# Fitting a nanobody to methyltransferase G

A glutamine stands out on one strand of our target, a polar side chain amid prolines, phenylalanines and other nonpolar neighbors. The target is ribosomal RNA small subunit methyltransferase G from Acidithiobacillaceae, and the binder is a 118-residue nanobody. All structures here are computed, and all binding outcomes are predicted from them rather than measured.

Target: MDGNALRQSLDQGLLAMDLDQEISPQARERLLRYLAELMSWNRTHNLTAIRDPSAAVYRHLLDSMALLPFLPKDRPVYDIGSGAGLPGIPLAVARPQQPFVLVEPAGKRVAFLRHVLSLLGLEQVEVRAQRAEELRYVDGMVLVSRATAELAEFLVMTQSCLQPGVALLLAKGPSWAEEMSRLPPDWAARFVAQPLTVPGQPPRFALCAELESAASSSHWSVPPAVGIL

Starting binder: QVQLVESGGGLVQAGGSLRLSCVVSGSISGVYQTGWYRQAPGKQRELVAAISSSGSTYYVDSVKGRFTISKDNAKKTVYLQMNSLKPEDTADYFCNLLRLRTRSENVWGQGTQVTVSS

Predicted starting complex, target first:
């Protein structure tokens, strides 16, 4: 599929998702350039299992953009287990005034991330070559992920960050309800599942939580037993 | 500020119908999606149906074909038509509204109880 067809697929997908007014023509060019680099590096670095560029428009670019309506503004965003930069790089392209941190321990993936950030001129994005367990709490953090880790495992991995004022935005498949059922009830009550609709794709969901962000939640603390739940 | 008020709940026999309403007070500018959630006693709150600003709809499998979400922008109201009700549909039903613009605001109503007797 040529570059015009990929652009048309992206444009049609954004329109169908009610995001056409949120993503400028310049941002769309950056998304397609990111995708081209991902496909190119993937031939030698196995960054993603998706090798068809037209499928990658839907399963990578549009899947990442589906999180944008739920992403809090004006707060630092941490893409946990960023991998090839998903969803972090597409979201950062859409939010050039918002700071992003891509957390990824694997050296080959880090090399790709740094290359792409330089190529796209995304100066608001930082790569941290470290494990999620090594992150420190920052007031107002938004933790995002589309990694496959189970929800309970994700909470254990990020527990050092789970303080009042932190938000979670986690992309999940249909198993989200089963994963939620394994959490303590007070933790499960923090999450709201919102549908993510990408044309022609299986249903996915955003699990959204705001830790002690509401006026009625003045005395929230990190549960002492945030471990294997 | 935006507030949501649900109405239309009640007691109904299995096989019956109810229509829930969610009235939005305040501006609907920047609304991306509205939805209905439900919570049975001792259970997690679950998504039931959602409708986007452009009218695209989503339904959880357990209600598909029986429930219909719709909106009337002139009345600032979102509806849930519930047909062929089952005892398993018994729950508190909550309206939810998500806004895109100046705040990532996720607004909830107070809920309306639906009880389906066998």

That glutamine is target Q194. Numbering runs sequentially along each chain, without an antibody scheme. Every change is to the binder, and each mutant is compared with the baseline, the best design so far.

## 1. S104I

Q: In CDR3, S104 hydrogen-bonds to the backbone of target L71 and rests against P72. How does predicted binding shift, if at all, with S104I?

A: It shifts downward, and the baseline stays. No reliable pose emerges. Isoleucine lacks a hydroxyl, so this arrangement probably loses a useful hydrogen bond.

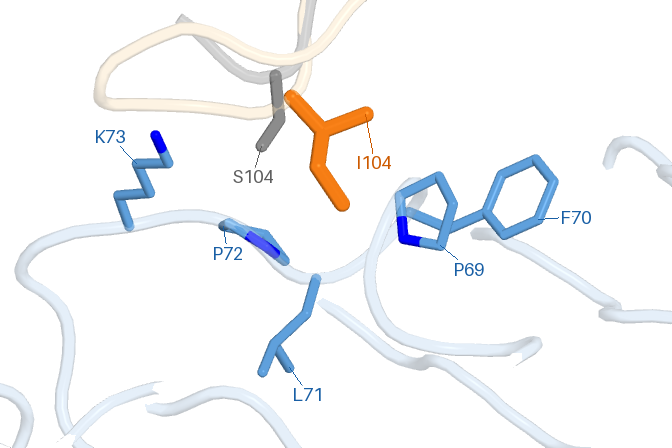
S104I overlaid on the baseline pose near target L71 and P72, with the old side chain gray, the new one orange and target residues blue. Here and below, any dashes link polar atoms that lie close in one sampled model; some don't hold up in repeat predictions, and the text doesn't count them.

## 2. Y32P/S56D/L98I

Q: Y32 in CDR1 hydrogen-bonds to the backbone of target M17 and touches P69. S56 in CDR2 has no steady partner, and L98 in CDR3 lies against target P69 and F70. Is predicted binding lost with Y32P/S56D/L98I?

A: Yes, it declines steeply. The model cannot place this mutant with confidence. Proline removes the tyrosine hydroxyl and may distort CDR1, but no change is isolated.

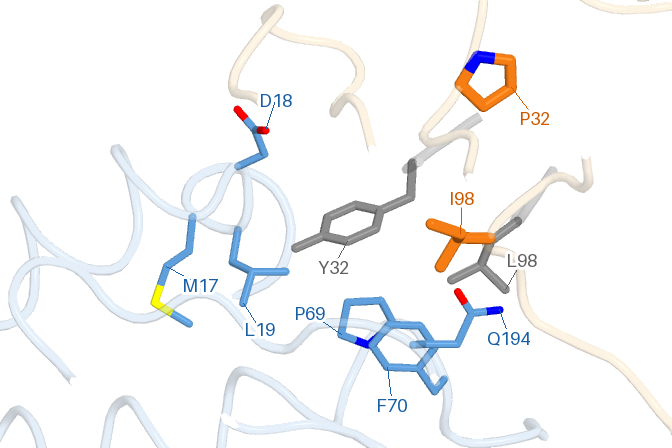
Y32P and L98I overlaid on the baseline pose, near target M17, P69 and F70.

## 3. S52L

Q: S52 in CDR2 hydrogen-bonds to target D18. Is S52L a predicted upgrade?

A: No, a downgrade, with an uncertain pose. Leucine cannot hydrogen-bond through its side chain, which likely matters while this position faces a carboxylate.

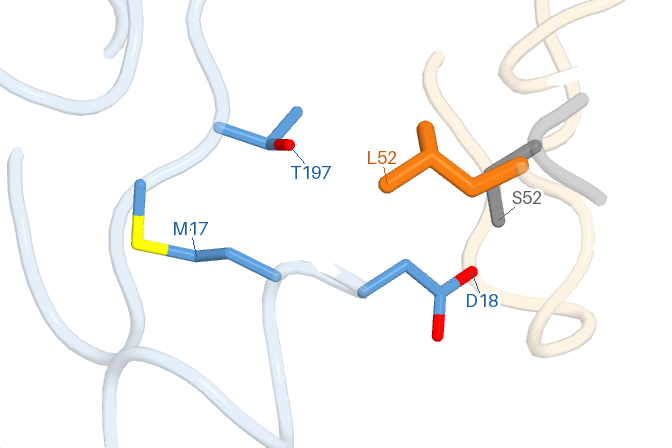
S52L near target M17, D18 and T197.

## 4. Y58W/L98N/L100H

Q: Y58 in CDR2 covers target P195 and F205. In CDR3, L98 meets target P69 and F70, while L100 meets E22 and P69. Does Y58W/L98N/L100H make a better predicted binder?

A: No, a far worse one, without a dependable pose. Polar replacements for the leucines may suit the nonpolar patch poorly, or tryptophan may be too bulky.

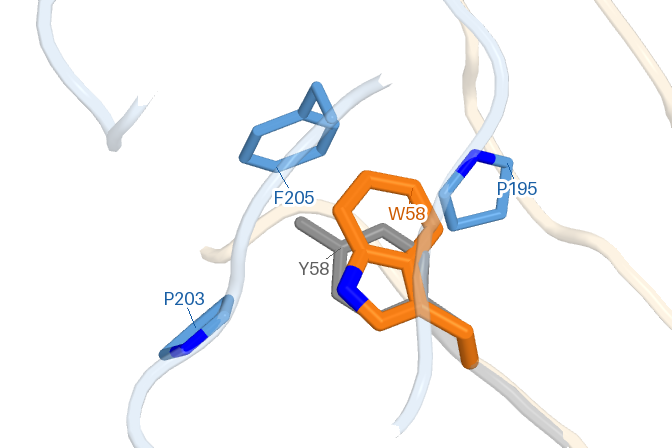
Y58W overlaid on the baseline pose, near target P195 and F205.

## 5. S54D

Q: S54 in CDR2 also hydrogen-bonds to target D18. Were the binder to carry S54D, how would it be expected to fare?

A: Likely far worse than the baseline. No convincing complex forms. With this position aimed at D18, a hydrogen bond plausibly gives way to repulsion between negative charges.

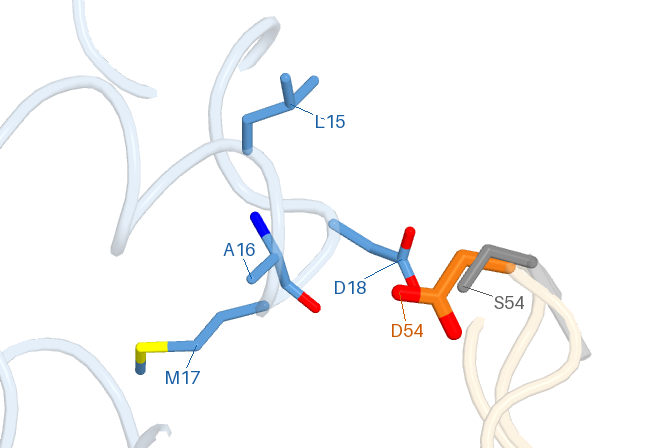
S54D overlaid on the baseline pose, near target M17 and D18.

## 6. R99L/L100T/R101Y

Q: In CDR3, R99 grazes target P69, L100 touches E22 and P69, and R101 forms a salt bridge with E22. Does R99L/L100T/R101Y lose or gain predicted affinity?

A: It loses a great deal, and its placement is unresolved. Tyrosine cannot keep the salt bridge and threonine offers less nonpolar surface, so either may contribute.

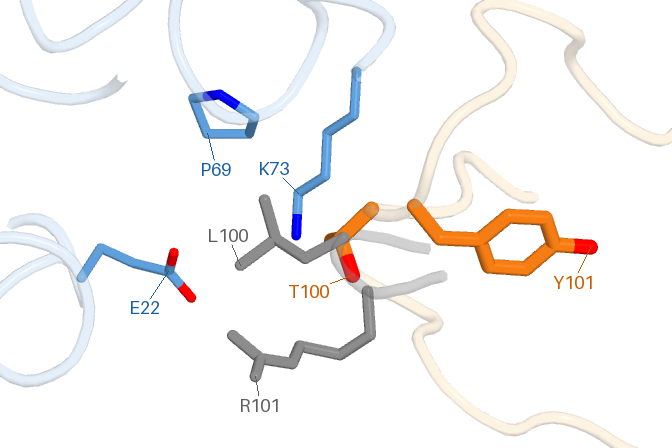
L100T and R101Y near target E22, P69 and K73.

## 7. S104H

Q: Recall that S104 bonds to the backbone of target L71, beside P72. Which way, if any, does S104H shift computed binding?

A: Downward, with no trustworthy pose. Histidine can hydrogen-bond, but it is bulky like isoleucine, suggesting little room here in this arrangement.

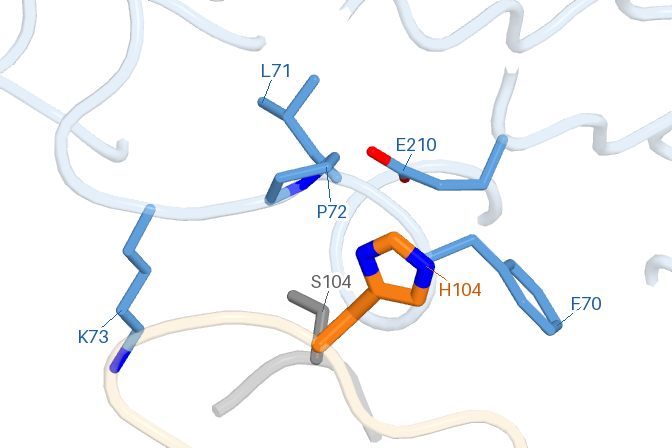
S104H near target L71, P72 and E210.

## 8. Y32E/S53V/Y58W

Q: Y32 contacts target M17 and P69, S53 in CDR2 brushes D18, and Y58 covers P195 and F205. Is modeled binding lost with Y32E/S53V/Y58W?

A: Yes, it falls sharply, and the pose is undetermined. Glutamate may sit badly near acidic target D18. Y58W appears in another losing combination, but it has not been tested alone.

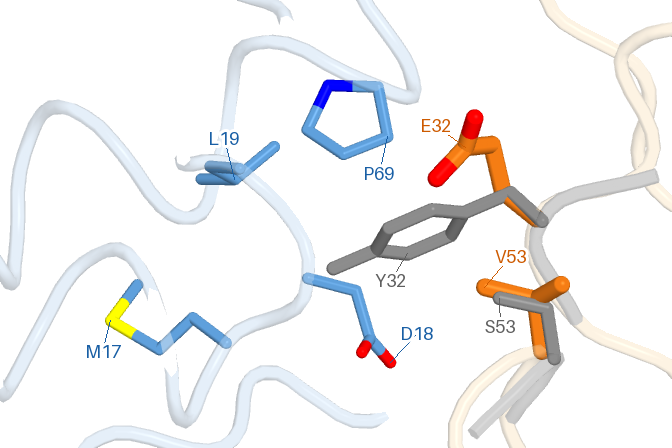
Y32E and S53V overlaid on the baseline pose, near target M17, D18 and P69.

## 9. Y32K/S52L/S104I

Q: Y32, S52 and S104 hydrogen-bond to the target's M17 backbone, D18 and L71 backbone, respectively. Is Y32K/S52L/S104I an upgrade in the predictions?

A: Yes, a large one, and it becomes the baseline. The binder shifts on the target. K32 lies against target F70, L52 just reaches P195, and I104 nestles against P72 and C208 while its backbone bonds to E210. Framework Q44 gains target S181, whereas the binder's S54 and Y37 lose their hydrogen bonds to D18 and Q194.

S52L and S104I each hurt alone. The likely lesson is that the new pose gives them different neighbors, where nonpolar side chains fit. We cannot credit any single change.

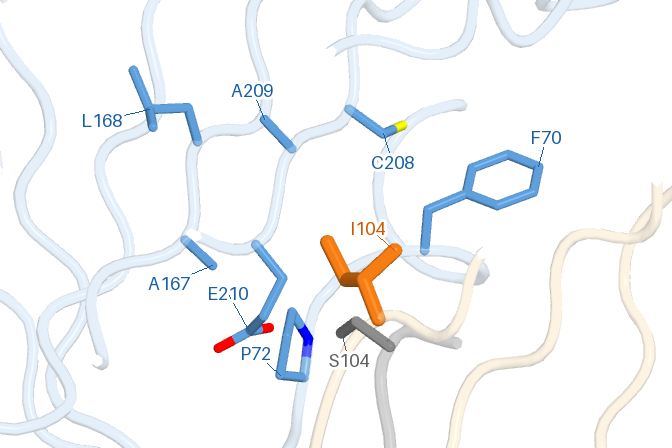
S104I, with the old binder overlaid on the new pose, near target P72, C208 and E210.

## 10. N96D/L100F/I104L

Q: In CDR3, N96 now touches target V192, L100 meets F70 and P72, and I104 meets P72, C208 and E210. Does N96D/L100F/I104L make the modeled binder better?

A: No, much worse, and no credible pose is found. A charge beside valine could be costly, as could reshaping the nonpolar side chains.

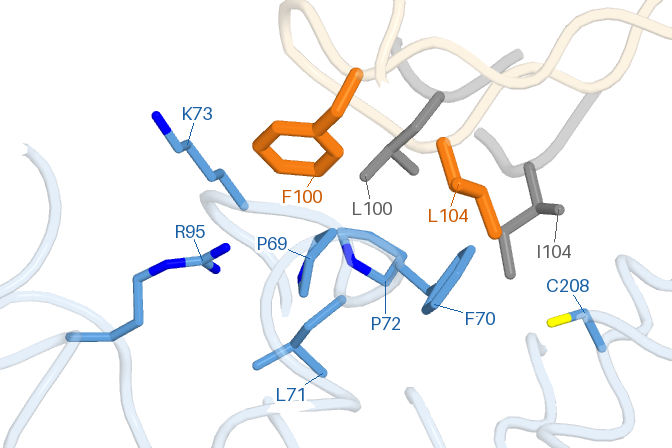
L100F and I104L near target F70, P72 and C208.

## 11. Q33N

Q: Q33 in CDR1 hydrogen-bonds to target Q194 and the backbone of A193. Carrying Q33N, how would the binder fare in the model?

A: Likely better than the baseline, which it replaces. N33 keeps the Q194 bond but gives up A193. Binder S54 now touches target D18, and Q44 loses its hydrogen bond to S181. The shorter amide may fit more comfortably, though the contacts do not clearly explain the gain.

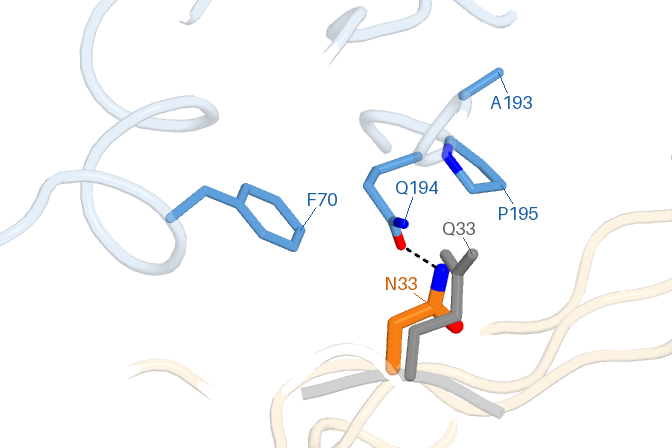
Q33N near target A193, Q194 and P195.

## 12. S54E/I104A/N106H

Q: S54 touches target D18, I104 rests on P72 with a backbone bond to E210, and N106 in CDR3 touches V192. Does S54E/I104A/N106H lose or gain computed affinity?

A: It loses heavily. E54 lies against target M17 and D18, while A104 keeps the E210 bond but loses P72. H106 adds contact with C208 and a hydrogen bond to Q194, yet binder K32 loses F70 and L98 loses Q194. Charge repulsion at D18 and poorer packing at P72 may outweigh the additions.

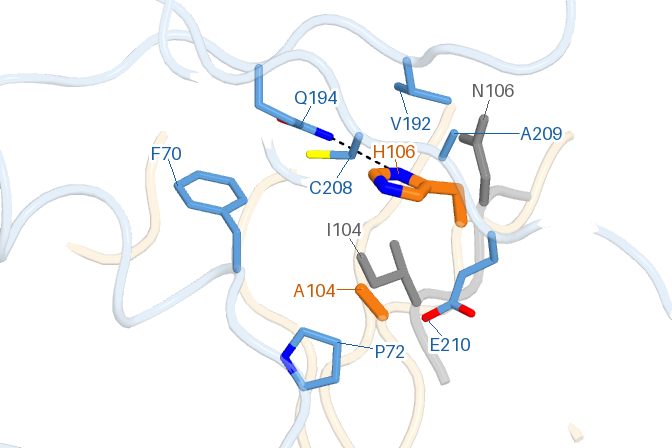
I104A and N106H near target P72, V192, Q194 and C208.

## 13. S53F/N96A/R103A

Q: S53 has no steady partner, N96 skims target V192 and Q194, and R103 in CDR3 forms salt bridges with E210 and E212. Does predicted binding shift with S53F/N96A/R103A?

A: It shifts far downward, leaving the pose in doubt. Losing arginine's charge beside the glutamates is a plausible cause, although the other changes may share responsibility.

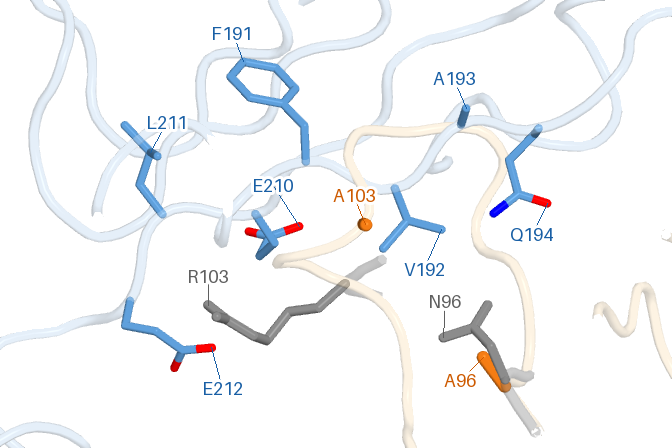
N96A and R103A overlaid on the baseline pose, near target Q194, E210 and E212.

## 14. L98I

Q: L98 now lies against target Q194 and C208. Is predicted binding lost with L98I?

A: No, it is gained, giving a new baseline. I98 keeps both neighbors and adds target F70. Binder N33 also reaches F70, L47 meets F205, and S54 moves from D18 to M17. Branching closer to the backbone probably fills this space better. L98I also appears in mutant 2, but with other changes and before the pose shift.

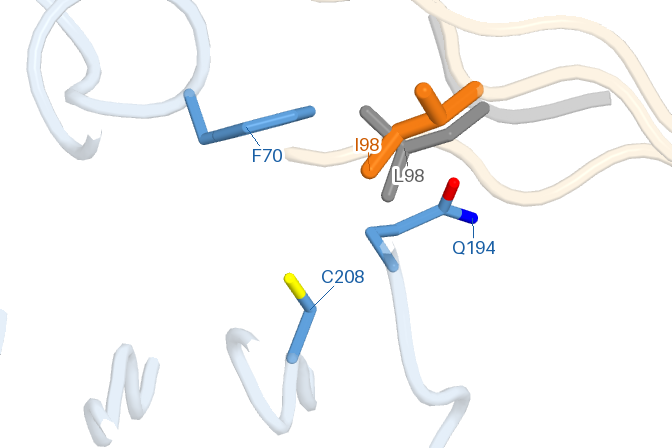
L98I among target F70, Q194 and C208.

## 15. S54D/L100I/T102R

Q: S54 touches target M17, and L100 meets F70, L71 and P72. T102 in CDR3 bonds through its backbone to target R75. Is S54D/L100I/T102R a computed upgrade?

A: Yes, an upgrade, and all three changes are kept. D54 stays against target M17, while I100 retains only F70. R102 keeps the R75 bond, lies along that residue and bonds to the D74 backbone. Binder S56, R101 and I104 gain contacts with target T197, K73 and A167, respectively.

The added contacts along this target loop may explain the gain, though no change is isolated. S54D is perhaps tolerated now because, unlike in mutant 5, the position does not engage D18.

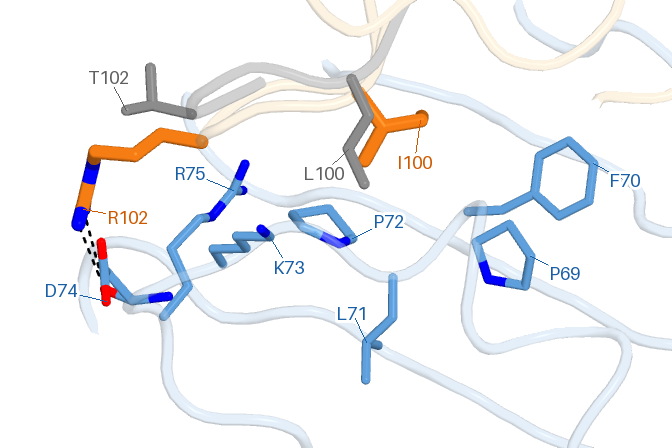
L100I and T102R near target F70, K73, D74 and R75.

## What the target wants

The best design overall carries Y32K/Q33N/S52L/S54D/L98I/L100I/T102R/S104I. It is predicted to bind far better than the start, with a confidently modeled interface.

Final binder: QVQLVESGGGLVQAGGSLRLSCVVSGSISGVKNTGWYRQAPGKQRELVAAILSDGSTYYVDSVKGRFTISKDNAKKTVYLQMNSLKPEDTADYFCNLIRIRRRIENVWGQGTQVTVSS

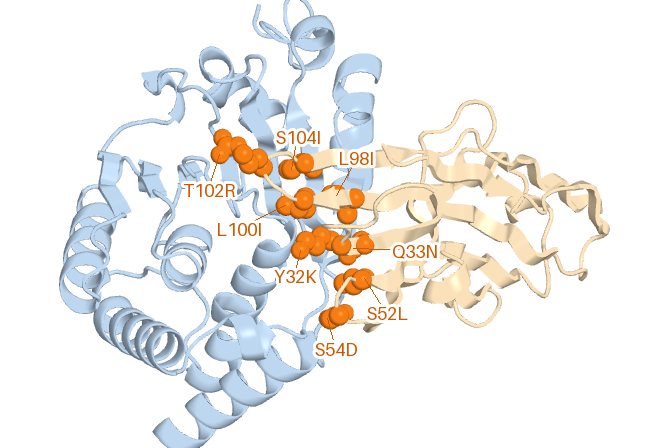
The final complex, with the target pale blue, the binder pale orange and side chains that differ from the start as orange spheres.

The predictions favor aliphatic side chains over target F70, P72 and C208, supplied by binder I98, I100 and I104. Around target Q194 they favor neutral hydrogen-bonding groups: binder N33, Y37 and N96. Target P195 is covered by the nonpolar surfaces of binder L47, A50, L52 and Y58, and V192 by Y37, N106 and W108, so the framework takes part too.

At the rim, the favored design pairs binder R103 with target E210 and runs R101 and R102 along the backbone of target K73 to R75. Much of this evidence comes from combined changes, with only Q33N and L98I improving the predictions alone.

The predictions argue against an acid touching target D18 and, less certainly, against trimming binder R103 or I104 to alanine or making position 98 polar. Each preference depends on the pose, since a side chain disfavored in one arrangement can belong in another.